Mutations in an antibody Fv against ribosome-binding factor A

The target is ribosome-binding factor A from the Terrabacteria group: MPKSYRKERLNELFWQEINSIVLYELSDPRVVDVGVTTVNVAPDLATARVFITPLYSDVDIKSVLKGLNAAQGYIRSQLARRIKIRHIPELVFKIDNIYLEAQRVDAILDALPSTDQTLSPEGEEGSIRV

The starting Fv, with its heavy chain (HC) and light chain (LC) each numbered sequentially: VH: EVQLQQSGAELVKPGASVKLSCKASGYTTTHSAMHWVKQRPGQGLEWIGLILILSGYTYYNEKFKTRATLTVDKSSSTAYMQLSSLTSEDSAVYYCARQDLLSAFNGLDVWGTGTTVTVSS VL: QIVLTQSPALMAASPGEKVTITCSVSSSVSTKYLHWYQQKSETSPKPWIYGRSNRASGVPIRFSGSGSGTSYSLTISSLEAEDAATYYCQQFGNGSLTFGGGTKLEIK

The two are predicted to dock like this:
């Protein structure tokens, strides 16, 4: 069973199942407004790095991480029922800042055509754009 | 552009089963969930369940869990819903709807045109 | 199971009026995301507002979403005739997806 998975395929499968569990099954109120962007399973199956991103700038990401860590046992038990491998890795949750940056850009672009207002995205944190 | 092509109208007798299809055309990814939604005439939307395209894992509304079966054929990009033990309460339009799990805004972004099922006594 | 209660179930308003449709969620503990859909007669639903406040592609800026916890609303700042439709809120959570009962909006 474990030898039948390529690394890329196993990462995809873990991503889909972890993302679905986080999206549909967790009831912890701390785990809201978060997405799972990628999963990297170590070759020895000891750990899997799970990258998450807040979906809004007001998300308390530290609280989200506490909720996800509290749910590790549940998530791993569900993965054991869904993915046929000898060992379900320990999940290591990490923040993926790239996704957050992409969402900030999209929100700014969505605001511009509708408001006919000038925004200063680079200058909002003390910097002056040309 | 993704479109969902649903099977044609069904006229069935009480107690029978029906199997509806939903074929994705255009580019689709295995990173999607396919949802099924019921709408009776003049009534609201009622969720039946979803299937994860890559794994085949399913979630069901408890109301339908004993009668509905969701499956997917990844090679043909076609999702199926079978509904058994039909009654007149099952006469409705049935939609398939896609959720792109890669999207940050992960609602039901593409809907099929619906399949009308009529259960006649 | 999470219950979504929309209010009002039916309303009529004149062009140019401000319209607010509400969606109450029975518990915020399980609500991960709240979305809005527009459905016109004899057509499939369309995504309208994603998450708390994001307009789907092509949705006019007169539409806005707001809310958190157990109380959410969809607002049309100045009603247009083409806005006549039924609006549904929807949430994911607790292993399921739930729709509100819908708000049918008619033009006077």
């Amino acid at each position: 069973m474990p030898k039948s998975y390529r690394k890329e395929r196993l990462n995809e499968l873990f991503w889909q199942e972890i993302n679905s569990i986080v999206l549909y099954e967790l009831s912890d109120p701390r785990v809201v407004d978060v997405g799972v962007t990628t999963v990297n399973v170590a070759p020895d199956l000891a750990t899997a790095r799970v990258f998450i991103t807040p979906l809004y700038s007001d998300v308390d990401i530290k609280s989200v991480l506490k909720g996800l860590n509290a749910a590790q046992g549940y998530i791993r038990s569900q993965l054991a029922r869904r993915i046929k491998i000898r060992h379900i890795p320990e999940l290591v949750f990490k923040i993926d800042n790239i996704y957050l940056e992409a969402q900030r850009v999209d929100a700014i672009l969505d605001a511009l055509p509708s408001t006919d207002q000038t925004l200063s995205p680079e200058g909002e944190e003390g910097s002056i754009r040309v | 552009e993704v479109q969902l092509q649903q099977s044609g109208a069904e006229l069935v007798k009480p107690g029978a089963s029906v199997k509806l299809s939903c074929k994705a055309s255009g580019y689709t990814t295995t990173h999607s969930a396919m949802h099924w939604v019921k709408q009776r005439p003049g009534q609201g939307l009622e969720w039946i369940g979803l299937i994860l395209i890559l794994s085949g894992y399913t979630y069901y509304n408890e109301k339908f869990k004993t009668r509905a079966t969701l499956t997917v054929d990844k090679s043909s990009s076609t999702a199926y819903m079978q509904l058994s033990s039909l009654t007149s309460e099952d006469s409705a339009v049935y939609y398939c709807a896609r959720q792109d799990l890669l999207s940050a805004f992960n609602g039901l972004d593409v809907w099929g045109t619906g399949t009308t099922v009529t259960v006649s006594s | 199971q999470i219950v979504l209660t929309q209010s009002p179930a039916l309303m009529a308003a004149s062009p140019g009026e401000k319209v607010t449709i509400t969606c109450s969620v029975s518990s915020s503990v399980s609500t991960k995301y709240l979305h809005w859909y527009q459905q016109k007669s004899e057509t499939s639903p369309k995504p309208w507002i994603y998450g708390r406040s994001n307009r789907a592609s092509g949705v006019p800026i007169r539409f806005s979403g707001s809310g958190s916890g157990t109380s959410y609303s969809l607002t049309i700042s100045s009603l247009e005739a083409e806005d006549a439709a039924t609006y549904y809120c929807q949430q994911f959570g607790n292993g399921s997806l739930t729709f509100g009962g819908g708000t049918k909006l008619e033009i006077k």

All structures and outcomes here come from computation, and none has been measured in the laboratory.

1. HC S32 in CDR-H1 and LC G93 in CDR-L3 only graze target Q16 and Y24, respectively. What is the effect of HC S32K/LC G93S? Prediction: Binding is greatly reduced in the model, and the starting design is kept. No reliable bound arrangement emerges. These sites may need small residues, but neither mutation can be blamed individually.

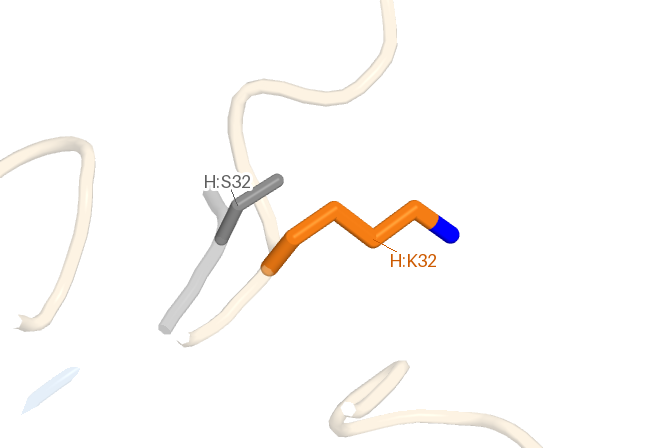
HC S32K, with no target residue near enough to draw; close-ups show the old side chain in gray, the new one in orange and target residues in blue. Dashes in these pictures mark polar contacts in a single prediction; the text follows the consensus of the predictions, so the two can differ.

2. How does HC A33W fare, at a CDR-H1 position in marginal contact with target Y24? Prediction: The variant ranks far lower than the starting design. Its placement on the target is uncertain, perhaps because an indole ring cannot fit in the space of a methyl group.

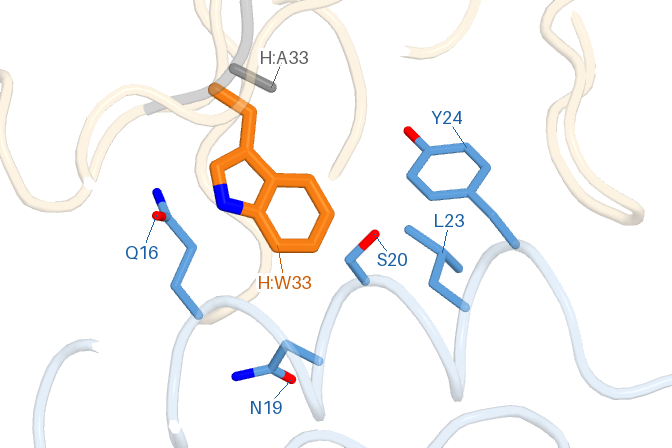
HC A33W with target Q16, N19, S20, L23 and Y24.

3. HC L54 in CDR-H2 lies against target E12 and Q16 and has a backbone hydrogen bond to Q16. What does HC L54Q do? Prediction: The effect is strongly negative. The complex cannot be modelled with confidence; a polar amide may be a poor substitute for leucine against the aliphatic parts of these helical side chains.

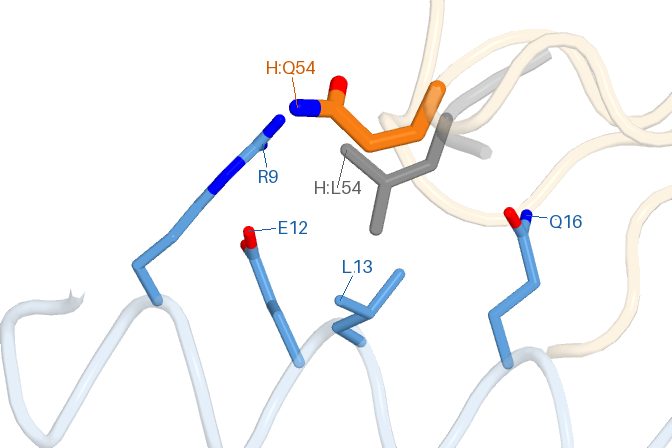
HC L54Q overlaid on the earlier design's pose, with target R9, E12, L13 and Q16.

4. LC G51 in CDR-L2 just brushes target Y56. Where does LC G51L rank? Prediction: It ranks lower than the starting design. The leucine does rest against target Y56, so the contacts do not explain the loss. Possibly the loop depends on glycine's backbone freedom.

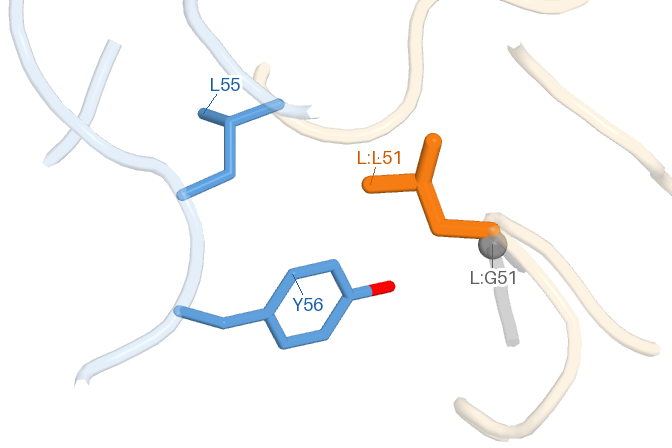
LC G51L beside target L55 and Y56.

5. HC S55 in CDR-H2 hydrogen-bonds to target Q16 and E17. LC K32 in CDR-L1 bonds to the backbone of target L26 and V31 and touches L26 and V32. What follows from HC S55H/LC K32I? Prediction: The pair is very damaging, leaving no dependable model of the complex. Isoleucine cannot supply lysine's side-chain hydrogen bonds, and histidine may crowd the helix; either could be responsible.

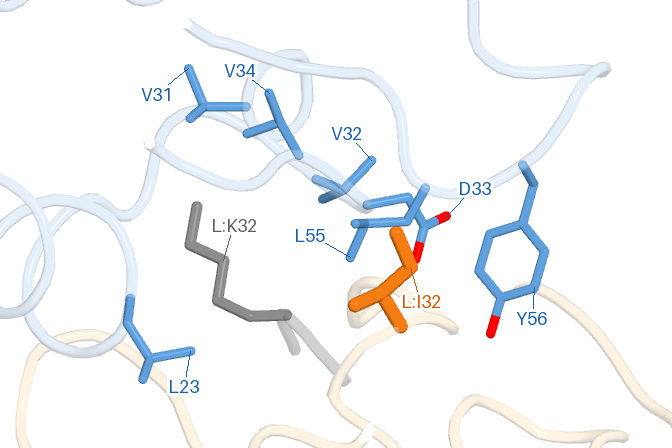
LC K32I overlaid on the earlier design's pose, near target L23, V31, V32 and D33.

6. The ring of HC Y57 in CDR-H2 lies against target R82. What happens with HC Y57E? Prediction: Modelled binding is sharply reduced, and no trustworthy pose is found. Glutamate could in principle pair with arginine, but its charge apparently cannot replace the ring, and nearby target E17 may repel it.

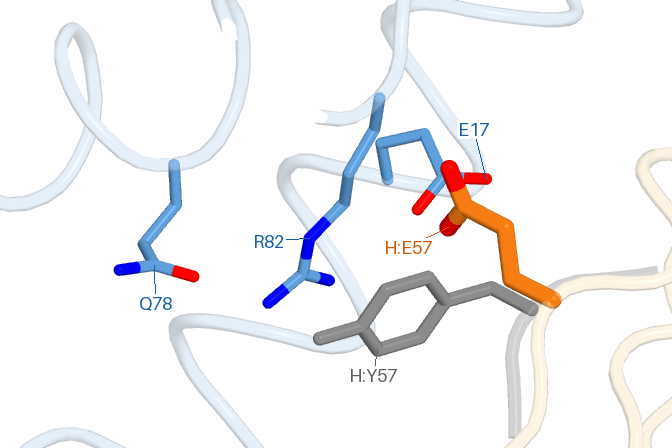
HC Y57E overlaid on the earlier design's pose, with target E17, Q78 and R82.

7. And what of HC Y57L, at the same contact with target R82? Prediction: This variant also ranks far below the starting design, with its binding geometry unresolved. Since both an acidic and an aliphatic replacement fare badly, the arginine seems to favor tyrosine's broad aromatic face.

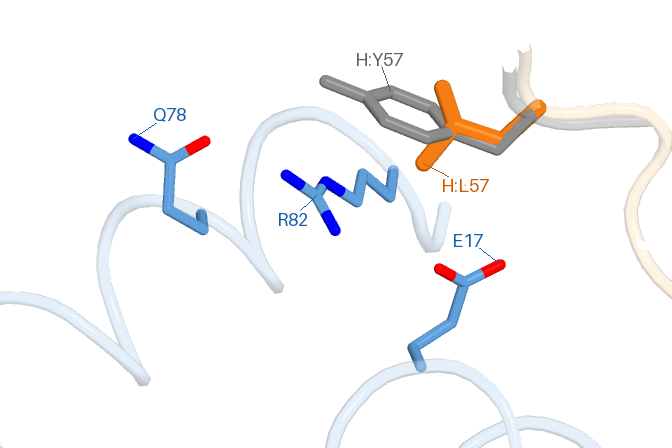
HC Y57L with target E17, Q78 and R82.

8. In CDR-L1, LC S30 has no consistent target contact, while LC Y33 touches target L23 and D33. How does LC S30V/Y33T compare with the starting design? Prediction: It ranks higher and becomes the best design so far, so both mutations are carried forward. LC V30 meets target S27, and LC T33 hydrogen-bonds to target D33 and touches Y56. LC Y50 also reaches target Y56, although LC N54 loses its hydrogen bond there and HC L54 its packing with target Q16. A short hydroxyl side chain may suit the aspartate better than a bulky ring, but neither mutation is tested alone.

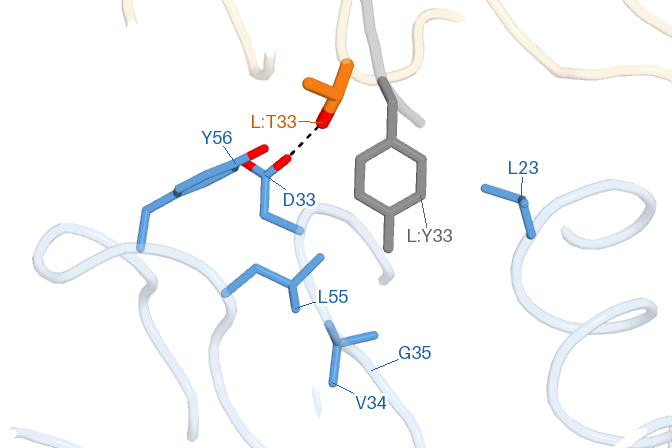
LC Y33T among target L23, D33, L55 and Y56.

9. HC Q99 in CDR-H3 hydrogen-bonds to target Y24, and LC A56 in CDR-L2 has no regular partner on the target. What does HC Q99F/LC A56F bring? Prediction: The variant ranks far lower than the best design so far. The binder shifts, with HC F99 against target L23 and LC F56 still unengaged. Despite some new contacts, LC T33 loses its bond to target D33 and LC Y50 leaves target Y56. Removing a polar partner of target Y24 is a plausible cause, though it is not isolated.

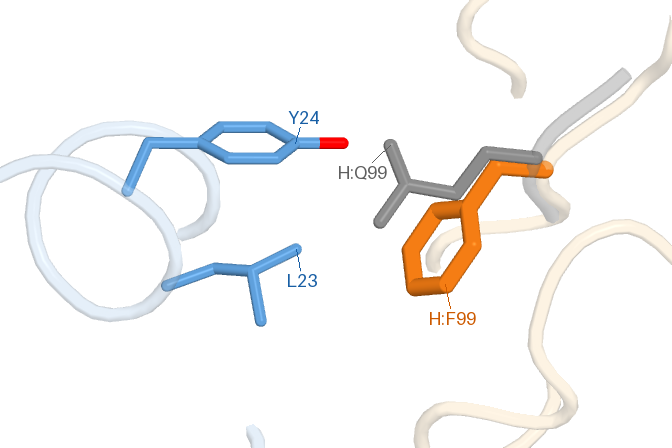
HC Q99F beside target L23 and Y24.

10. HC L54 now sits against target E12 and L13, keeping its backbone bond to Q16. What is expected of HC L54W? Prediction: Computed binding is reduced. Tryptophan contacts target Q16, E17 and S20 and hydrogen-bonds to E17, but the pose moves. The bonds from HC H35 to target Y24 and from HC S55 to target Q16 disappear, as does HC L52's packing with that glutamine. Together with HC L54Q, this suggests a site for a medium-sized hydrophobic residue.

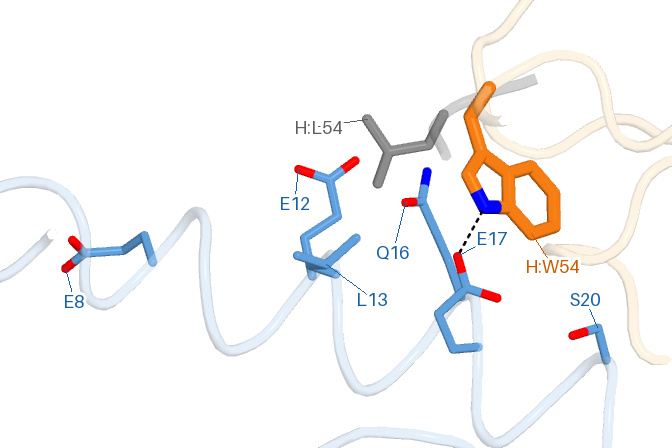
HC L54W with target E12, L13, Q16, E17 and S20.

11. HC Y57 rests on target R82, and LC K32 bonds to the backbone of target L26 and V31. How does HC Y57H/LC K32R fare? Prediction: The effect is negative. Histidine retains the contact with target R82, while arginine turns to form salt bridges with target D33 and D58. LC T33 loses its bond to target D33, LC Y50 its contact with target Y56, and LC N94 its backbone bond to target Y24. The new charge pairs may displace more useful interactions, although the smaller histidine ring could also contribute.

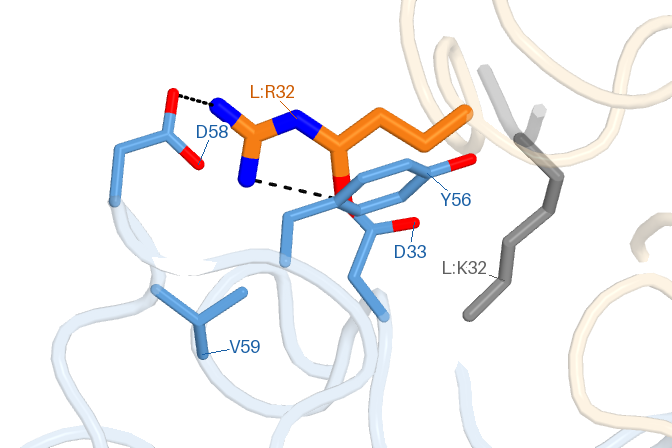
LC K32R, with the old binder overlaid on the new pose, near target D33, Y56, D58 and V59.

12. In CDR-H2, HC I53 scarcely reaches target Q16, while HC S55 hydrogen-bonds to target Q16 and E17. Where does HC I53Y/S55T rank? Prediction: It comes out lower than the best design so far. The tyrosine remains peripheral, and threonine keeps serine's bonds while adding packing with target L13, Q16 and E17. The pose shifts, but the contacts offer no clear reason for the decline.

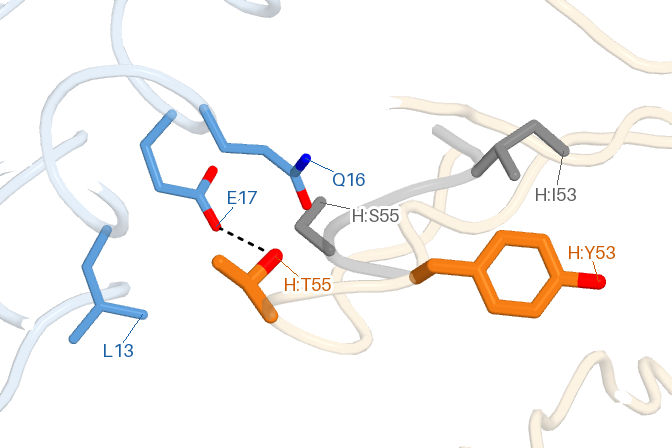
HC I53Y/S55T with target L13, Q16 and E17.

13. HC S103 in CDR-H3 makes no lasting target contact. What does HC S103W change? Prediction: The mutation is tolerated, with modelled binding essentially unchanged, and it is not carried forward. Tryptophan reaches target Y99 as the binder repositions. Gains, including a backbone bond from HC L101 to target N19, appear to offset losses such as the bonds from HC H35 to target Y24 and from LC T33 to target D33.

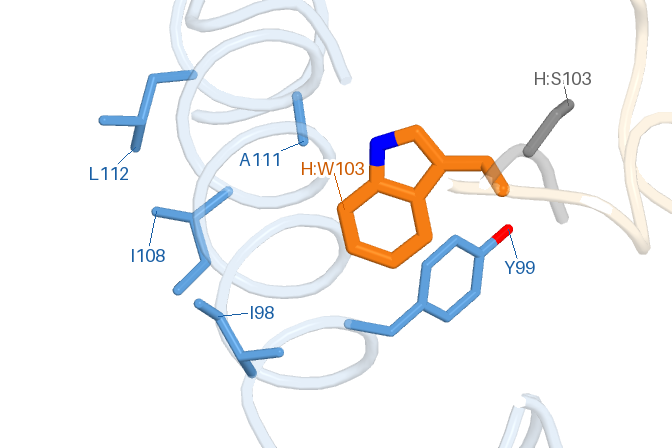
HC S103W near target I98, Y99, I108, A111 and L112.

14. HC L50 in CDR-H2 touches target Y24, and HC L101 in CDR-H3 touches target W15. What is the effect of HC L50F/L101F? Prediction: The combination is strongly damaging. HC F50 stays on target Y24, and HC F101 spans target W15, Q16 and N19. The binder moves, however, and despite gains elsewhere, HC Y59 loses its hydrogen bond to target S20 and its packing with S20 and Y24. Added bulk may push that tyrosine off the helix.

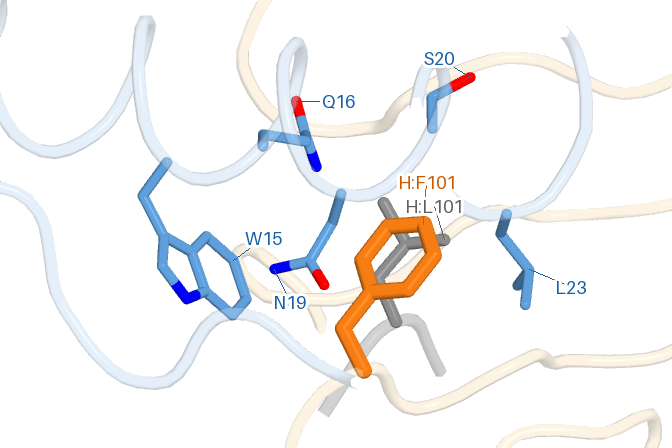
HC L101F in the paired variant, with target W15, Q16, N19, S20 and L23.

15. What happens with HC L101F alone, replacing the leucine against target W15? Prediction: Computed binding is improved, and this variant becomes the best design so far. Phenylalanine keeps target W15 and extends to N19 and S20, probably covering the helix more fully. The contrast with variant 14 points to HC L50F as the damaging mutation, at least alongside HC F101.

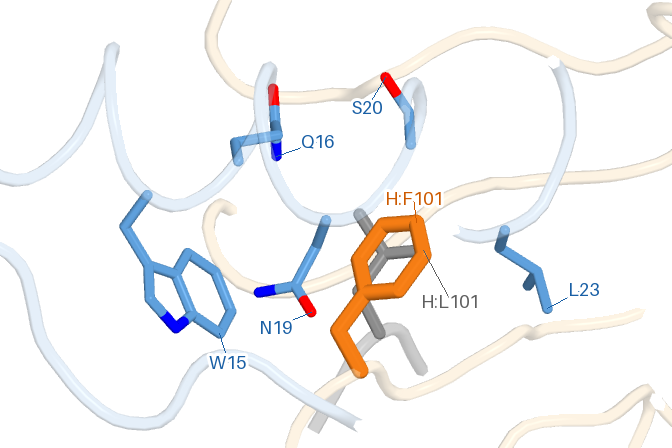
HC L101F alone, with target W15, Q16, N19, S20 and L23.

16. LC H35 in CDR-L1 makes only glancing contact with target Y56. How does LC H35Y compare? Prediction: It ranks far lower than the best design so far and is dropped. The tyrosine finds no stable target contact. Losing so faint an interaction hardly explains the result; the larger ring may disturb the antibody's own loop packing.

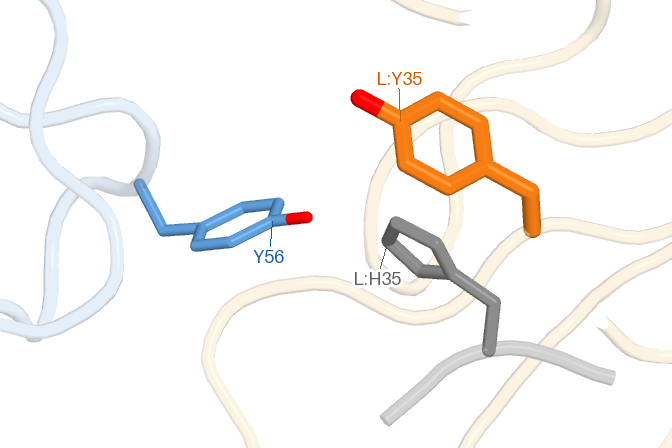
LC H35Y beside target Y56.

The best design overall carries HC L101F and LC S30V/Y33T, ranks far higher than the start and has a confidently predicted interface: VH: EVQLQQSGAELVKPGASVKLSCKASGYTTTHSAMHWVKQRPGQGLEWIGLILILSGYTYYNEKFKTRATLTVDKSSSTAYMQLSSLTSEDSAVYYCARQDFLSAFNGLDVWGTGTTVTVSS VL: QIVLTQSPALMAASPGEKVTITCSVSSSVVTKTLHWYQQKSETSPKPWIYGRSNRASGVPIRFSGSGSGTSYSLTISSLEAEDAATYYCQQFGNGSLTFGGGTKLEIK

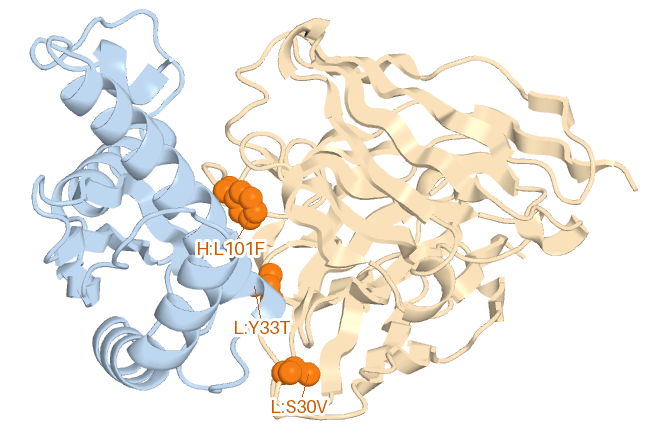
The final complex, with the target in pale blue, the binder in pale orange and side chains that differ from the start as orange spheres.

Along the target helix from E12 to E25, the predictions favor hydrophobic side chains of well-matched size: phenylalanine at HC 101 over target W15, N19 and S20, but leucine at HC 54 and probably HC 50. Small polar HC S55 bonds to target Q16 and E17. Tyrosine is favored at HC 57 against target R82, while HC Y59 hydrogen-bonds to target S20, E25 and R82. Target Y24 is held by packing from HC L50, HC Y59 and LC F92, hydrogen bonds from HC H35 and Q99, and the backbone of LC N94 and G95.

At the target's loops, the predictions favor a more polar surface: LC K32 for the backbone of target L26 and V31, LC T33 for target D33, and positively charged LC R52 for target D33 and D58, with LC Y50 against target Y56. LC T33 is supported only together with LC V30, whose contact with target S27 passes to LC V29 in the final model.

The predictions argue against enlarging HC A33, LC G51 or LC H35, removing the ring at HC 57, or placing glutamine or tryptophan at HC 54. They favor added contact that preserves the existing hydrogen bonds to the helix and loops, since none of the variants seen to shift the pose ranks higher.